Target, histidine biosynthesis bifunctional protein HisIE (possibly a single domain of it): MSSPRKLTSQDLIKWDADGLVVGVIQDSKTQQVLMVGYFSKDSLKITQDTGFVTFWSRSRKEIWVKGETSGNNFKVVDIHFDCDGDALLILVTPIGPACHTGAVTCFDGQIN

Starting antibody Fv: VH: QVQLQQPGAELVKPGASVKVSCKASGYSSTVAFIYWVKQRPGQGLEWIGRIFLARIVINYNQKFKGKATLTVDKSSSTAYMQLSSLTSEDSAVYYCAIYIYLGEDYFDYWGQGTSVTVSS VL: DIVMTQSQKFMSTSVGDRVSVTCKASQNIRSYLAWYQQKPGQSPKALIYSASNRYSGVPDRFTGSGSGTDFTLTISNVQSEDLAEYFCQQEFDTVNTFGAGTKLELK

Structure prediction before any mutation:
Amino acid sequence: MSSPRKLTSQDLIKWDADGLVVGVIQDSKTQQVLMVGYFSKDSLKITQDTGFVTFWSRSRKEIWVKGETSGNNFKVVDIHFDCDGDALLILVTPIGPACHTGAVTCFDGQIN
Amino acid sequence: QVQLQQPGAELVKPGASVKVSCKASGYSSTVAFIYWVKQRPGQGLEWIGRIFLARIVINYNQKFKGKATLTVDKSSSTAYMQLSSLTSEDSAVYYCAIYIYLGEDYFDYWGQGTSVTVSS
Amino acid sequence: DIVMTQSQKFMSTSVGDRVSVTCKASQNIRSYLAWYQQKPGQSPKALIYSASNRYSGVPDRFTGSGSGTDFTLTISNVQSEDLAEYFCQQEFDTVNTFGAGTKLELK
């Protein structure tokens, strides 16, 4: 809580029109971006309270804990927000592969 | 329909331990907390602790650390609270309750309580 | 721990009245506050979450308001079945402490 960019209060977040904020999930040790997901006020609070990344699914309209079934969780190391407060950076220790495909990151695809 | 089933009463001796069960049924979401509350006769509500069901994470009120131990057996959908080193101060009704996030809805349901009596 | 203070232990009212139960938090808890009703011999029943939202099935005469440190549960048009004890609870931290309760009694 000493870093000026750490998330110390949800009041600093600019929630979008649907009450959500986007978060970038980054491996705290390798700095690899693992995935991007959305957070509601409740899912972010659960993430902070439990230490396990918990998203809001826009398509299913429900809260879901990353890796609950697979065990491939993201254990929270730290949560930061950007200068405008409209995006989060969530530093994690991934437990197992990040992507349901078995990959370390969900960003294995290349546009070319 | 969500239901939390607790035993009605437990009679125990000072210095012993008791394990109070809370069998939960009628819900499908694992984004839920089971929490426990103590109420002595004619007194208010004391929050004991909670357990997150999706990924087992437990939080205790510091007053109850060392007194209460929370567990869950997912195969039987049963949560437990063990109270140790019982004294007359532990005689109370103990409620389990569940707070559920389901879609855009919230639910908070309570068991009927277990009356624990510590008597020699 | 966050201390939740309900300054009045008892409140007297009559059927049809409007009554307000207050709750003060020892620190800013934003809107992470719940209200519960408990009738004699019964389990508590949840009324309000997030300071102002009613749970399904809770009559609209129950209204929660406030944020930060000062919160109010207002019961309009009090009914005889509303004579109960009311508790606030903060949900801000991971230890969700209750207030001491306010008993609503018939005059």

The site spanned a helical surface carrying D42, K45, I46, D49 and T50, strands bearing W56, I63 and V65, the loop around E68, and a stretch near the N-terminus at Q10. Target residues have no prefix here, while H: and L: mark the antibody's heavy and light chains, each numbered sequentially. All structures and binding outcomes were computed, and none was checked by experiment.

At the start, CDR-H2 lay over I46, T50, F52 and V65, with H:R50 forming a salt bridge to D49. CDR-H3 reached D42 and W56, and the light chain met Q10, D11 and K45. Each step edited the incumbent, the best design so far, and was judged against it.

The first step paired L:F92Y with L:D93Y and ranked far worse. In CDR-L3, L:F92 had hydrogen-bonded to K45 through its backbone, while L:D93 only grazed that lysine. The variant could not be placed reliably on the target. Losing a negative charge near K45 or crowding the loop could have been responsible.

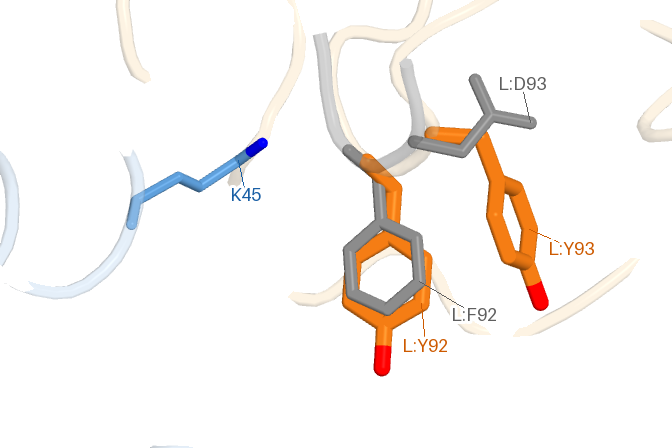
L:F92Y and L:D93Y overlaid on the earlier pose near K45, with old side chains gray, new ones orange and target residues blue. In every panel, a dashed line is a polar contact in that particular model; the discussion ignores those that don't recur across predictions.

With H:Y101F and L:F92I, predicted affinity was much lower. H:Y101 in CDR-H3 had rested against D42, I46 and I63, and L:F92 had supplied its backbone bond to K45. One edit removed a hydroxyl and the other replaced a ring with a branched side chain, but without a dependable pose their effects could not be separated.

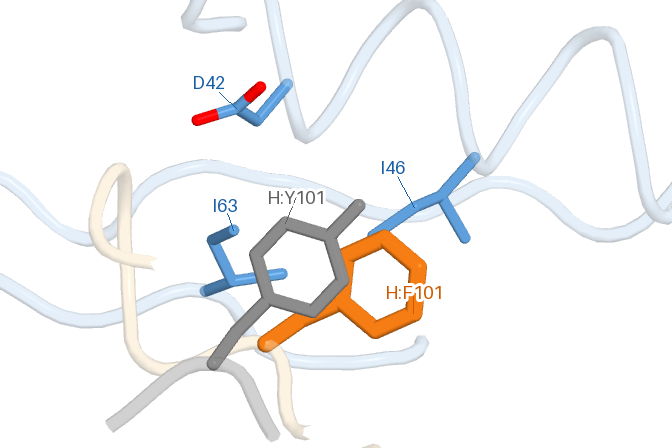
H:Y101F overlaid on the earlier pose, with D42, I46 and I63.

H:F52K and H:G103A made the modelled interaction much weaker. H:F52 had covered I46, T50 and V65, whereas H:G103 only brushed W56, K61 and E62. No trustworthy pose emerged. A charged lysine probably suited that largely nonpolar patch poorly, although alanine could also have constrained CDR-H3.

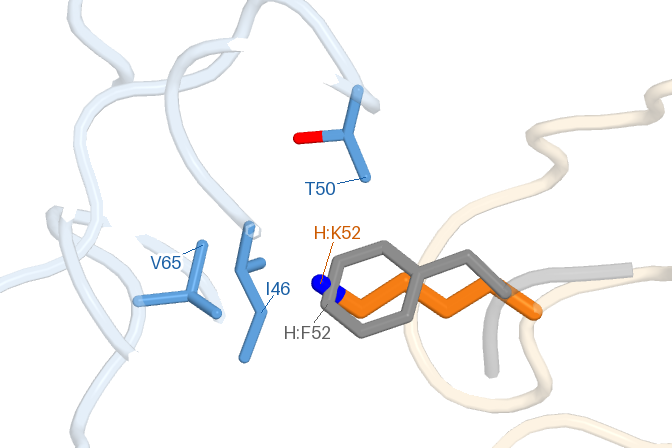
H:F52K overlaid on the earlier pose, with I46, T50 and V65.

H:E104R together with L:R30V ranked better, and both edits passed into the new incumbent. Like the glutamate before it, H:R104 lay against W56, but it added a hydrogen bond to the backbone of D18. Arginine's long, flat-tipped side chain can lean on an aromatic ring while donating such a bond. In CDR-L1, the valine gave up contact with Q10 and a salt bridge to D11, and only skimmed T8 and S9. The heavy-chain edit was therefore the likelier source of the gain, though it was not tested alone.

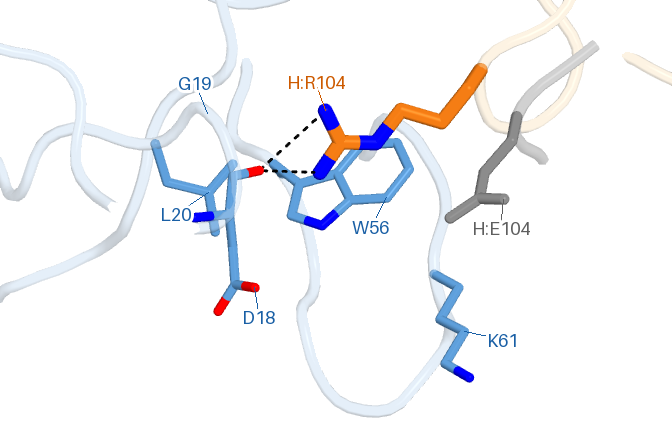
H:E104R with D18, G19, L20, W56 and K61.

The pair H:A54P and H:N59D was far inferior by the score. H:A54 had touched V65 and E68, and proline retained only V65. Position H:59 lost its faint contact with D49, and the pose shifted. Proline may have distorted CDR-H2, or the new aspartate may have been repelled by D49.

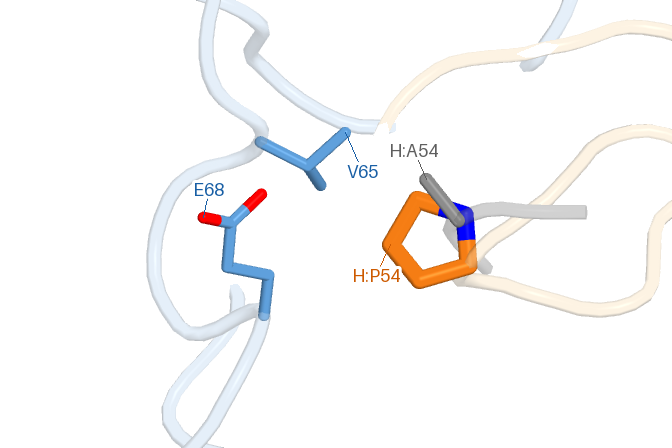
H:A54P with V65 and E68.

Predicted affinity was lower with H:A54M and L:V30N. Methionine met the same V65 and E68 as alanine, so its extra bulk found no new partner. L:N30 traded marginal contact with T8 and S9 for an equally marginal one with D11, and H:T30 gained packing against E68. These contacts did not explain the decline.

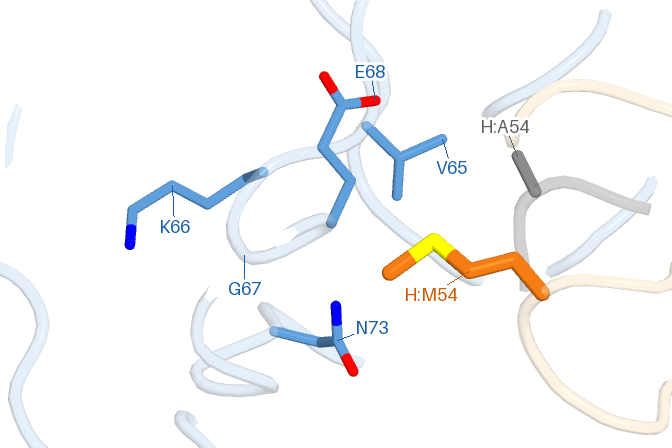
H:A54M with V65, K66, G67, E68 and N73.

H:R55Q and H:V57K left the ranking essentially unchanged, and the incumbent stayed. Glutamine kept the arginine's contact with target F52 and exchanged a hydrogen bond to N73 for one to the G67 backbone. Lysine at H:57 held on to T50 but lost F52, while H:T30 again settled against E68. Gains and losses may have cancelled.

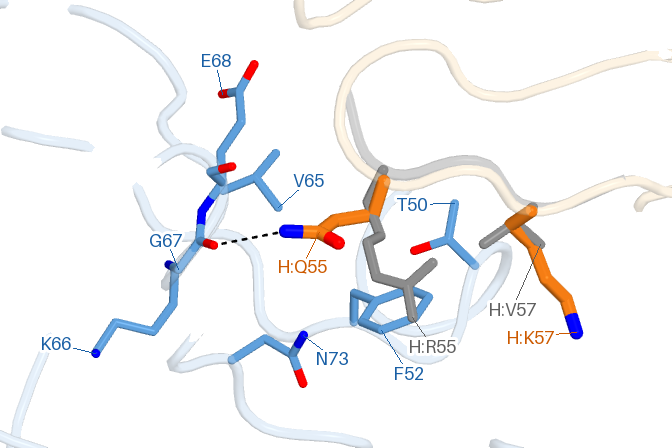
H:R55Q and H:V57K with target T50, F52, V65 to E68 and N73.

The modelled interaction became far weaker after H:V57L and L:D93T. H:V57 had sat against T50 and target F52, and L:D93 at the fringe of K45. The variant had no reliable placement. Leucine may have fitted poorly, but this was also another loss of the pose that accompanied removal of L:D93.

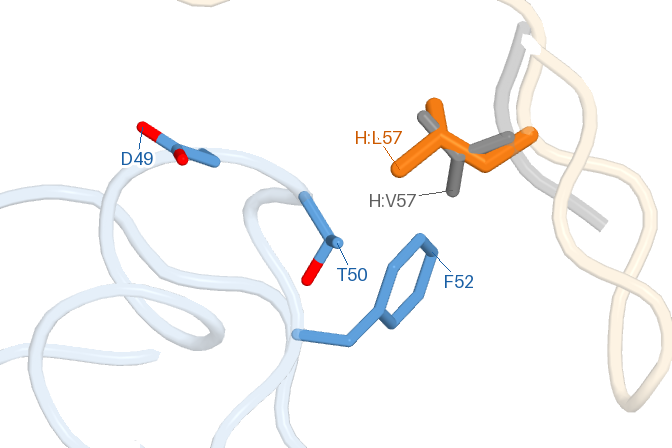
H:V57L overlaid on the earlier pose, with target D49, T50 and F52.

H:V31A with H:R55F was superior by the score and became the incumbent. In CDR-H1, the smaller alanine still reached I63. H:F55 gave up arginine's hydrogen bond to N73 but spread across target F52, V65, G67, E68 and N73, while H:A54 lost touch with E68. A broad ring plausibly covered this surface better than a flexible, charged chain, although the alanine's share remained unknown.

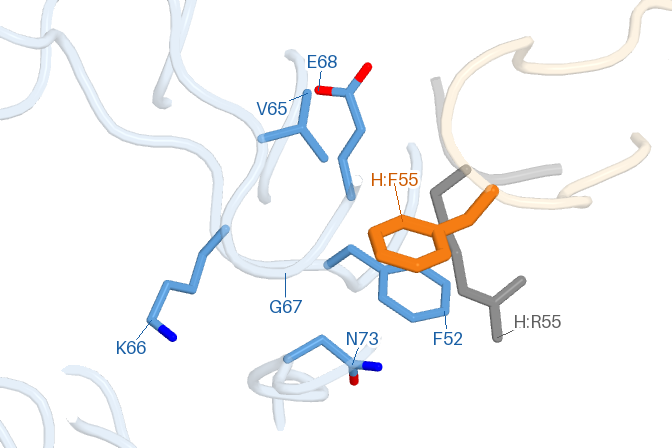
H:R55F with target F52, V65, K66, G67, E68 and N73.

Combining H:G103I and H:R104Q lowered predicted affinity sharply. In the incumbent, the H:G103 backbone hydrogen-bonded to E62, and H:R104 engaged D18 and W56. Neither replacement kept a stable target contact, and L:F92 lost the contact it had by then acquired with T8. Isoleucine may have disallowed a backbone shape open to glycine, and glutamine lacked arginine's reach and charge.

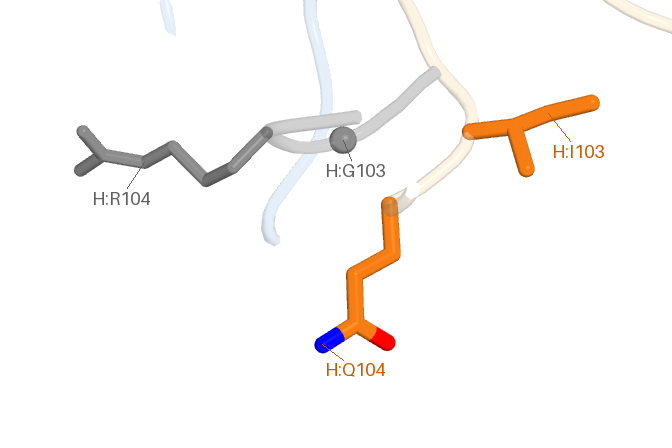
H:G103I and H:R104Q, with the old binder overlaid on the new pose and no target residue near enough to draw.

The step carrying H:V57F and H:R104K ranked much worse. The ring at H:57 touched D49 and T50 instead of T50 and target F52. Lysine stayed against W56 but lost the bond to the D18 backbone, and L:F92 came away from T8. Positive charge alone thus seemed insufficient to reproduce arginine's contacts.

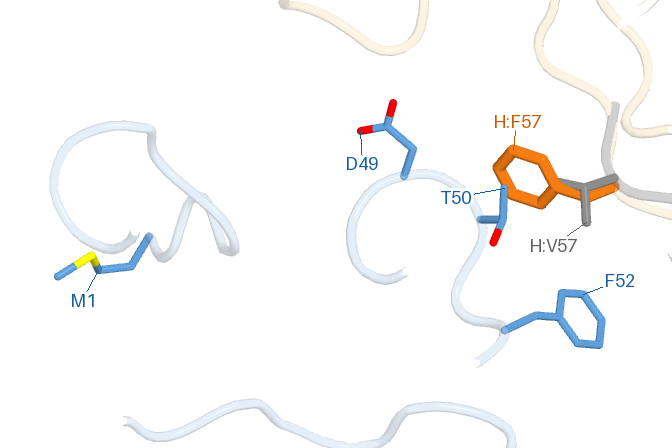
H:V57F with target M1, D49, T50 and F52.

H:Y101V and L:Y32F were markedly inferior by the score. Valine retained the tyrosine's contacts with D42 and I46 and also touched I63, while H:A54 regained E68. In CDR-L1, phenylalanine lay against Q10 and K45 but lacked the hydrogen bond that L:Y32 had made to Q10. That loss, or the smaller surface of valine, may have outweighed the added contacts.

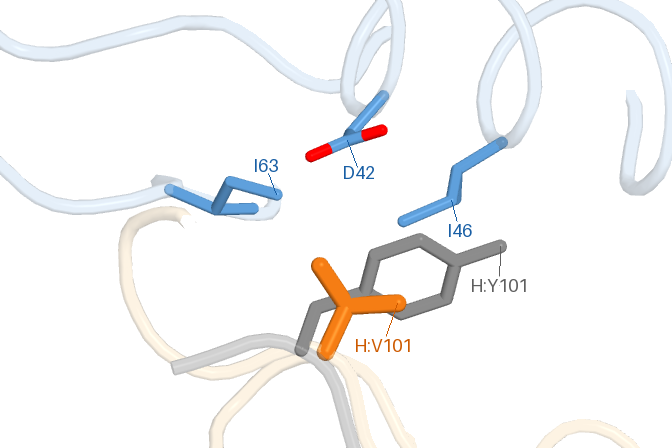
H:Y101V with D42, I46 and I63.

Predicted affinity was about level after L:V30N and L:F92Y, so neither was kept. Asparagine loosened the contact that L:V30 now made with T8. Tyrosine preserved the contacts of L:F92 with T8 and K45 and added a hydrogen bond to the T8 backbone. Its tolerance here suggested that L:D93Y had been the problem in the first step, albeit in a different background.

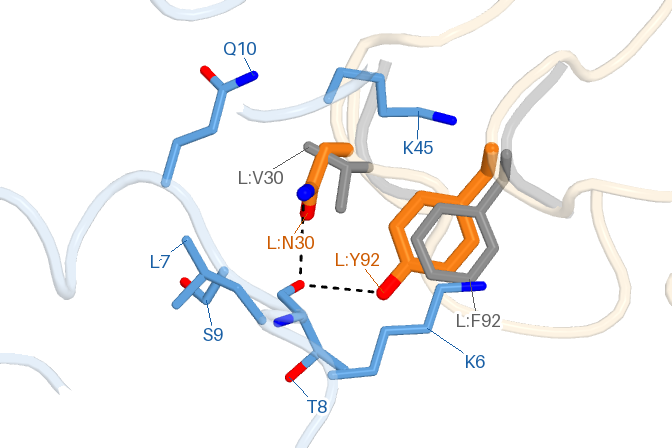
L:F92Y and L:V30N with K6 to Q10 and K45.

H:T30G and L:E91Q also ranked about even, leaving the incumbent in place. Glycine lost the threonine's hydrogen bond to E68, though H:A54 regained contact there. L:Q91 kept the bond to K45, which ran through the backbone and evidently did not need glutamate's charge. The contacts of L:Y32 with Q10 and L:F92 with T8 were also reduced, so neither appeared indispensable. This shifted suspicion toward H:Y101V as the cause of the earlier decline.

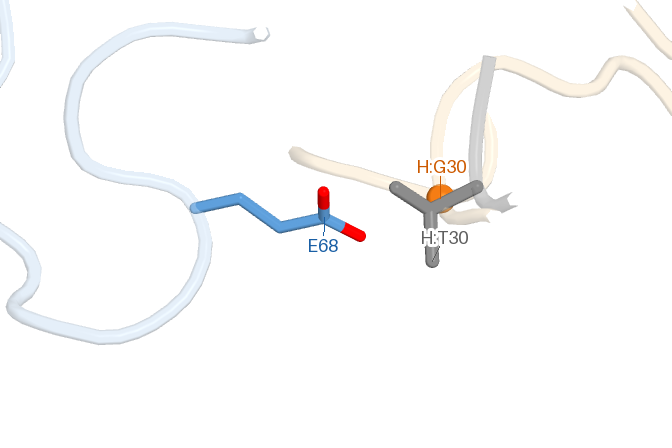
H:T30G with E68.

With H:Y101W and L:F92I, the modelled interaction weakened greatly. The original residues had packed against D42 and I46, and against T8, respectively, and the variant yielded no credible pose. Tryptophan may have been too large, but L:F92I had now twice accompanied this result and was just as suspect.

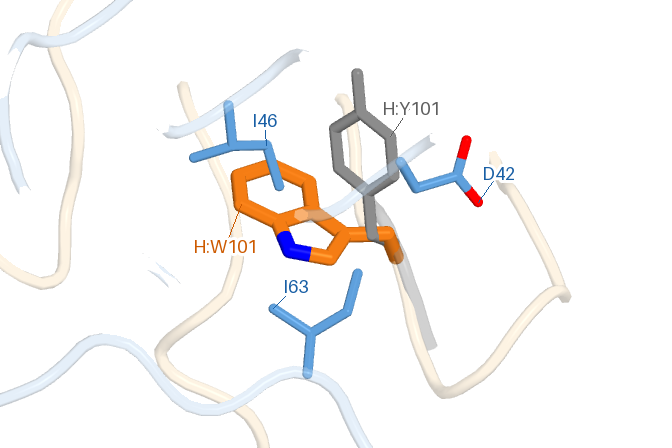
H:Y101W overlaid on the earlier pose, with D42, I46 and I63.

The variant with H:G103R and L:Y32I ranked worse. Arginine lay against E62 but formed no salt bridge, and the backbone hydrogen bond made by glycine disappeared. Isoleucine kept contact with K45 and lost the bond to Q10. Placing a positive charge beside E62 apparently did not make up for these losses.

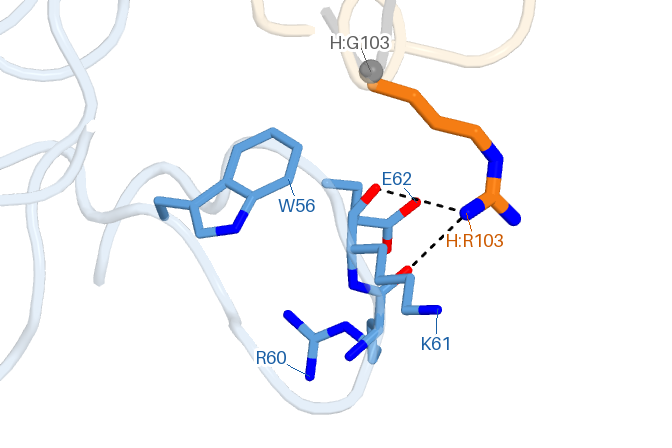
H:G103R with W56, R60, K61 and E62.

H:R104K plus L:F92P gave a far lower predicted affinity. Lysine again touched W56 without bonding to D18. Proline met L7 but lost both T8 and the backbone bond to K45, perhaps because its ring reshaped CDR-L3. Each edit removed a hydrogen bond, so either could have contributed.

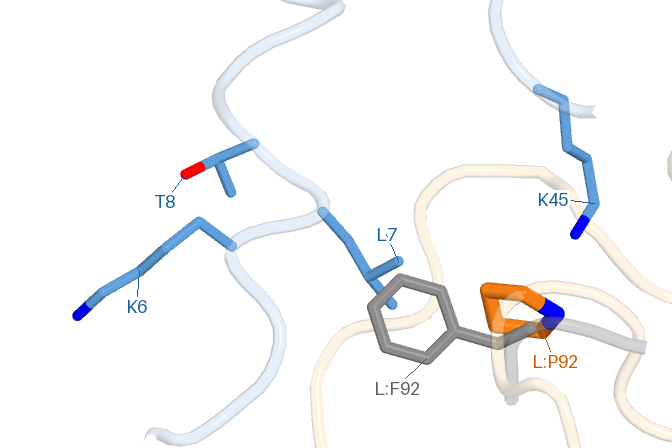
L:F92P with K6, L7, T8 and K45.

H:F55D and H:L102D proved far inferior by the score. H:F55 had covered the surface from target F52 to N73, while H:L102 only just reached E62. No convincing pose remained. The edits removed hydrophobic surface and put negative charges near E68 and E62, a likely source of repulsion.

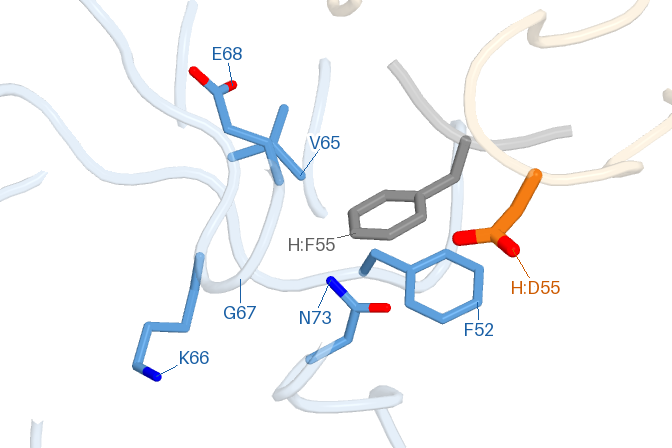
H:F55D overlaid on the earlier pose, with target F52, V65, K66, G67, E68 and N73.

The best design overall carried H:V31A, H:R55F, H:E104R and L:R30V. It ranked far better than the start, and its interface was predicted with confidence.

Final Fv: VH: QVQLQQPGAELVKPGASVKVSCKASGYSSTAAFIYWVKQRPGQGLEWIGRIFLAFIVINYNQKFKGKATLTVDKSSSTAYMQLSSLTSEDSAVYYCAIYIYLGRDYFDYWGQGTSVTVSS VL: DIVMTQSQKFMSTSVGDRVSVTCKASQNIVSYLAWYQQKPGQSPKALIYSASNRYSGVPDRFTGSGSGTDFTLTISNVQSEDLAEYFCQQEFDTVNTFGAGTKLELK

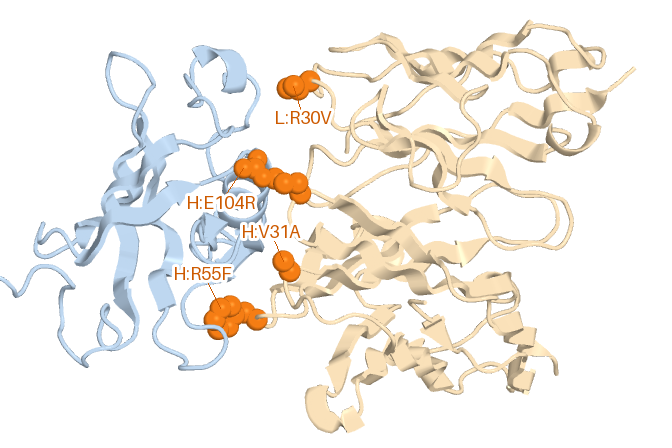
The final complex, with the target pale blue, the binder pale orange and the changed side chains as orange spheres.

Although edits always came in pairs, the predictions favored a recognizable pattern. Around I46, T50, target F52 and V65, they favored nonpolar cover: phenylalanines at H:52 and H:55, flanked by small H:A54 and H:V57. Near W56 they favored arginine at H:104, which reached the D18 backbone, next to glycine at H:103 for the bond to E62. Tyrosine was preferred at H:101 against D42 and I46, as was an aromatic residue at L:92 beside T8 and K45. H:R50 on D49, H:Y106 on D42 and H:F33 on T50 persisted but were never varied, while H:30 and L:91 appeared tolerant.

The predictions argued against lysine or glutamine at H:104, proline at H:54 or L:92, isoleucine at L:92, and any side chain tried at H:103. They also disfavored removing L:D93, burying charge at H:52, and placing new aspartates beside the target's acidic D49, E62 and E68.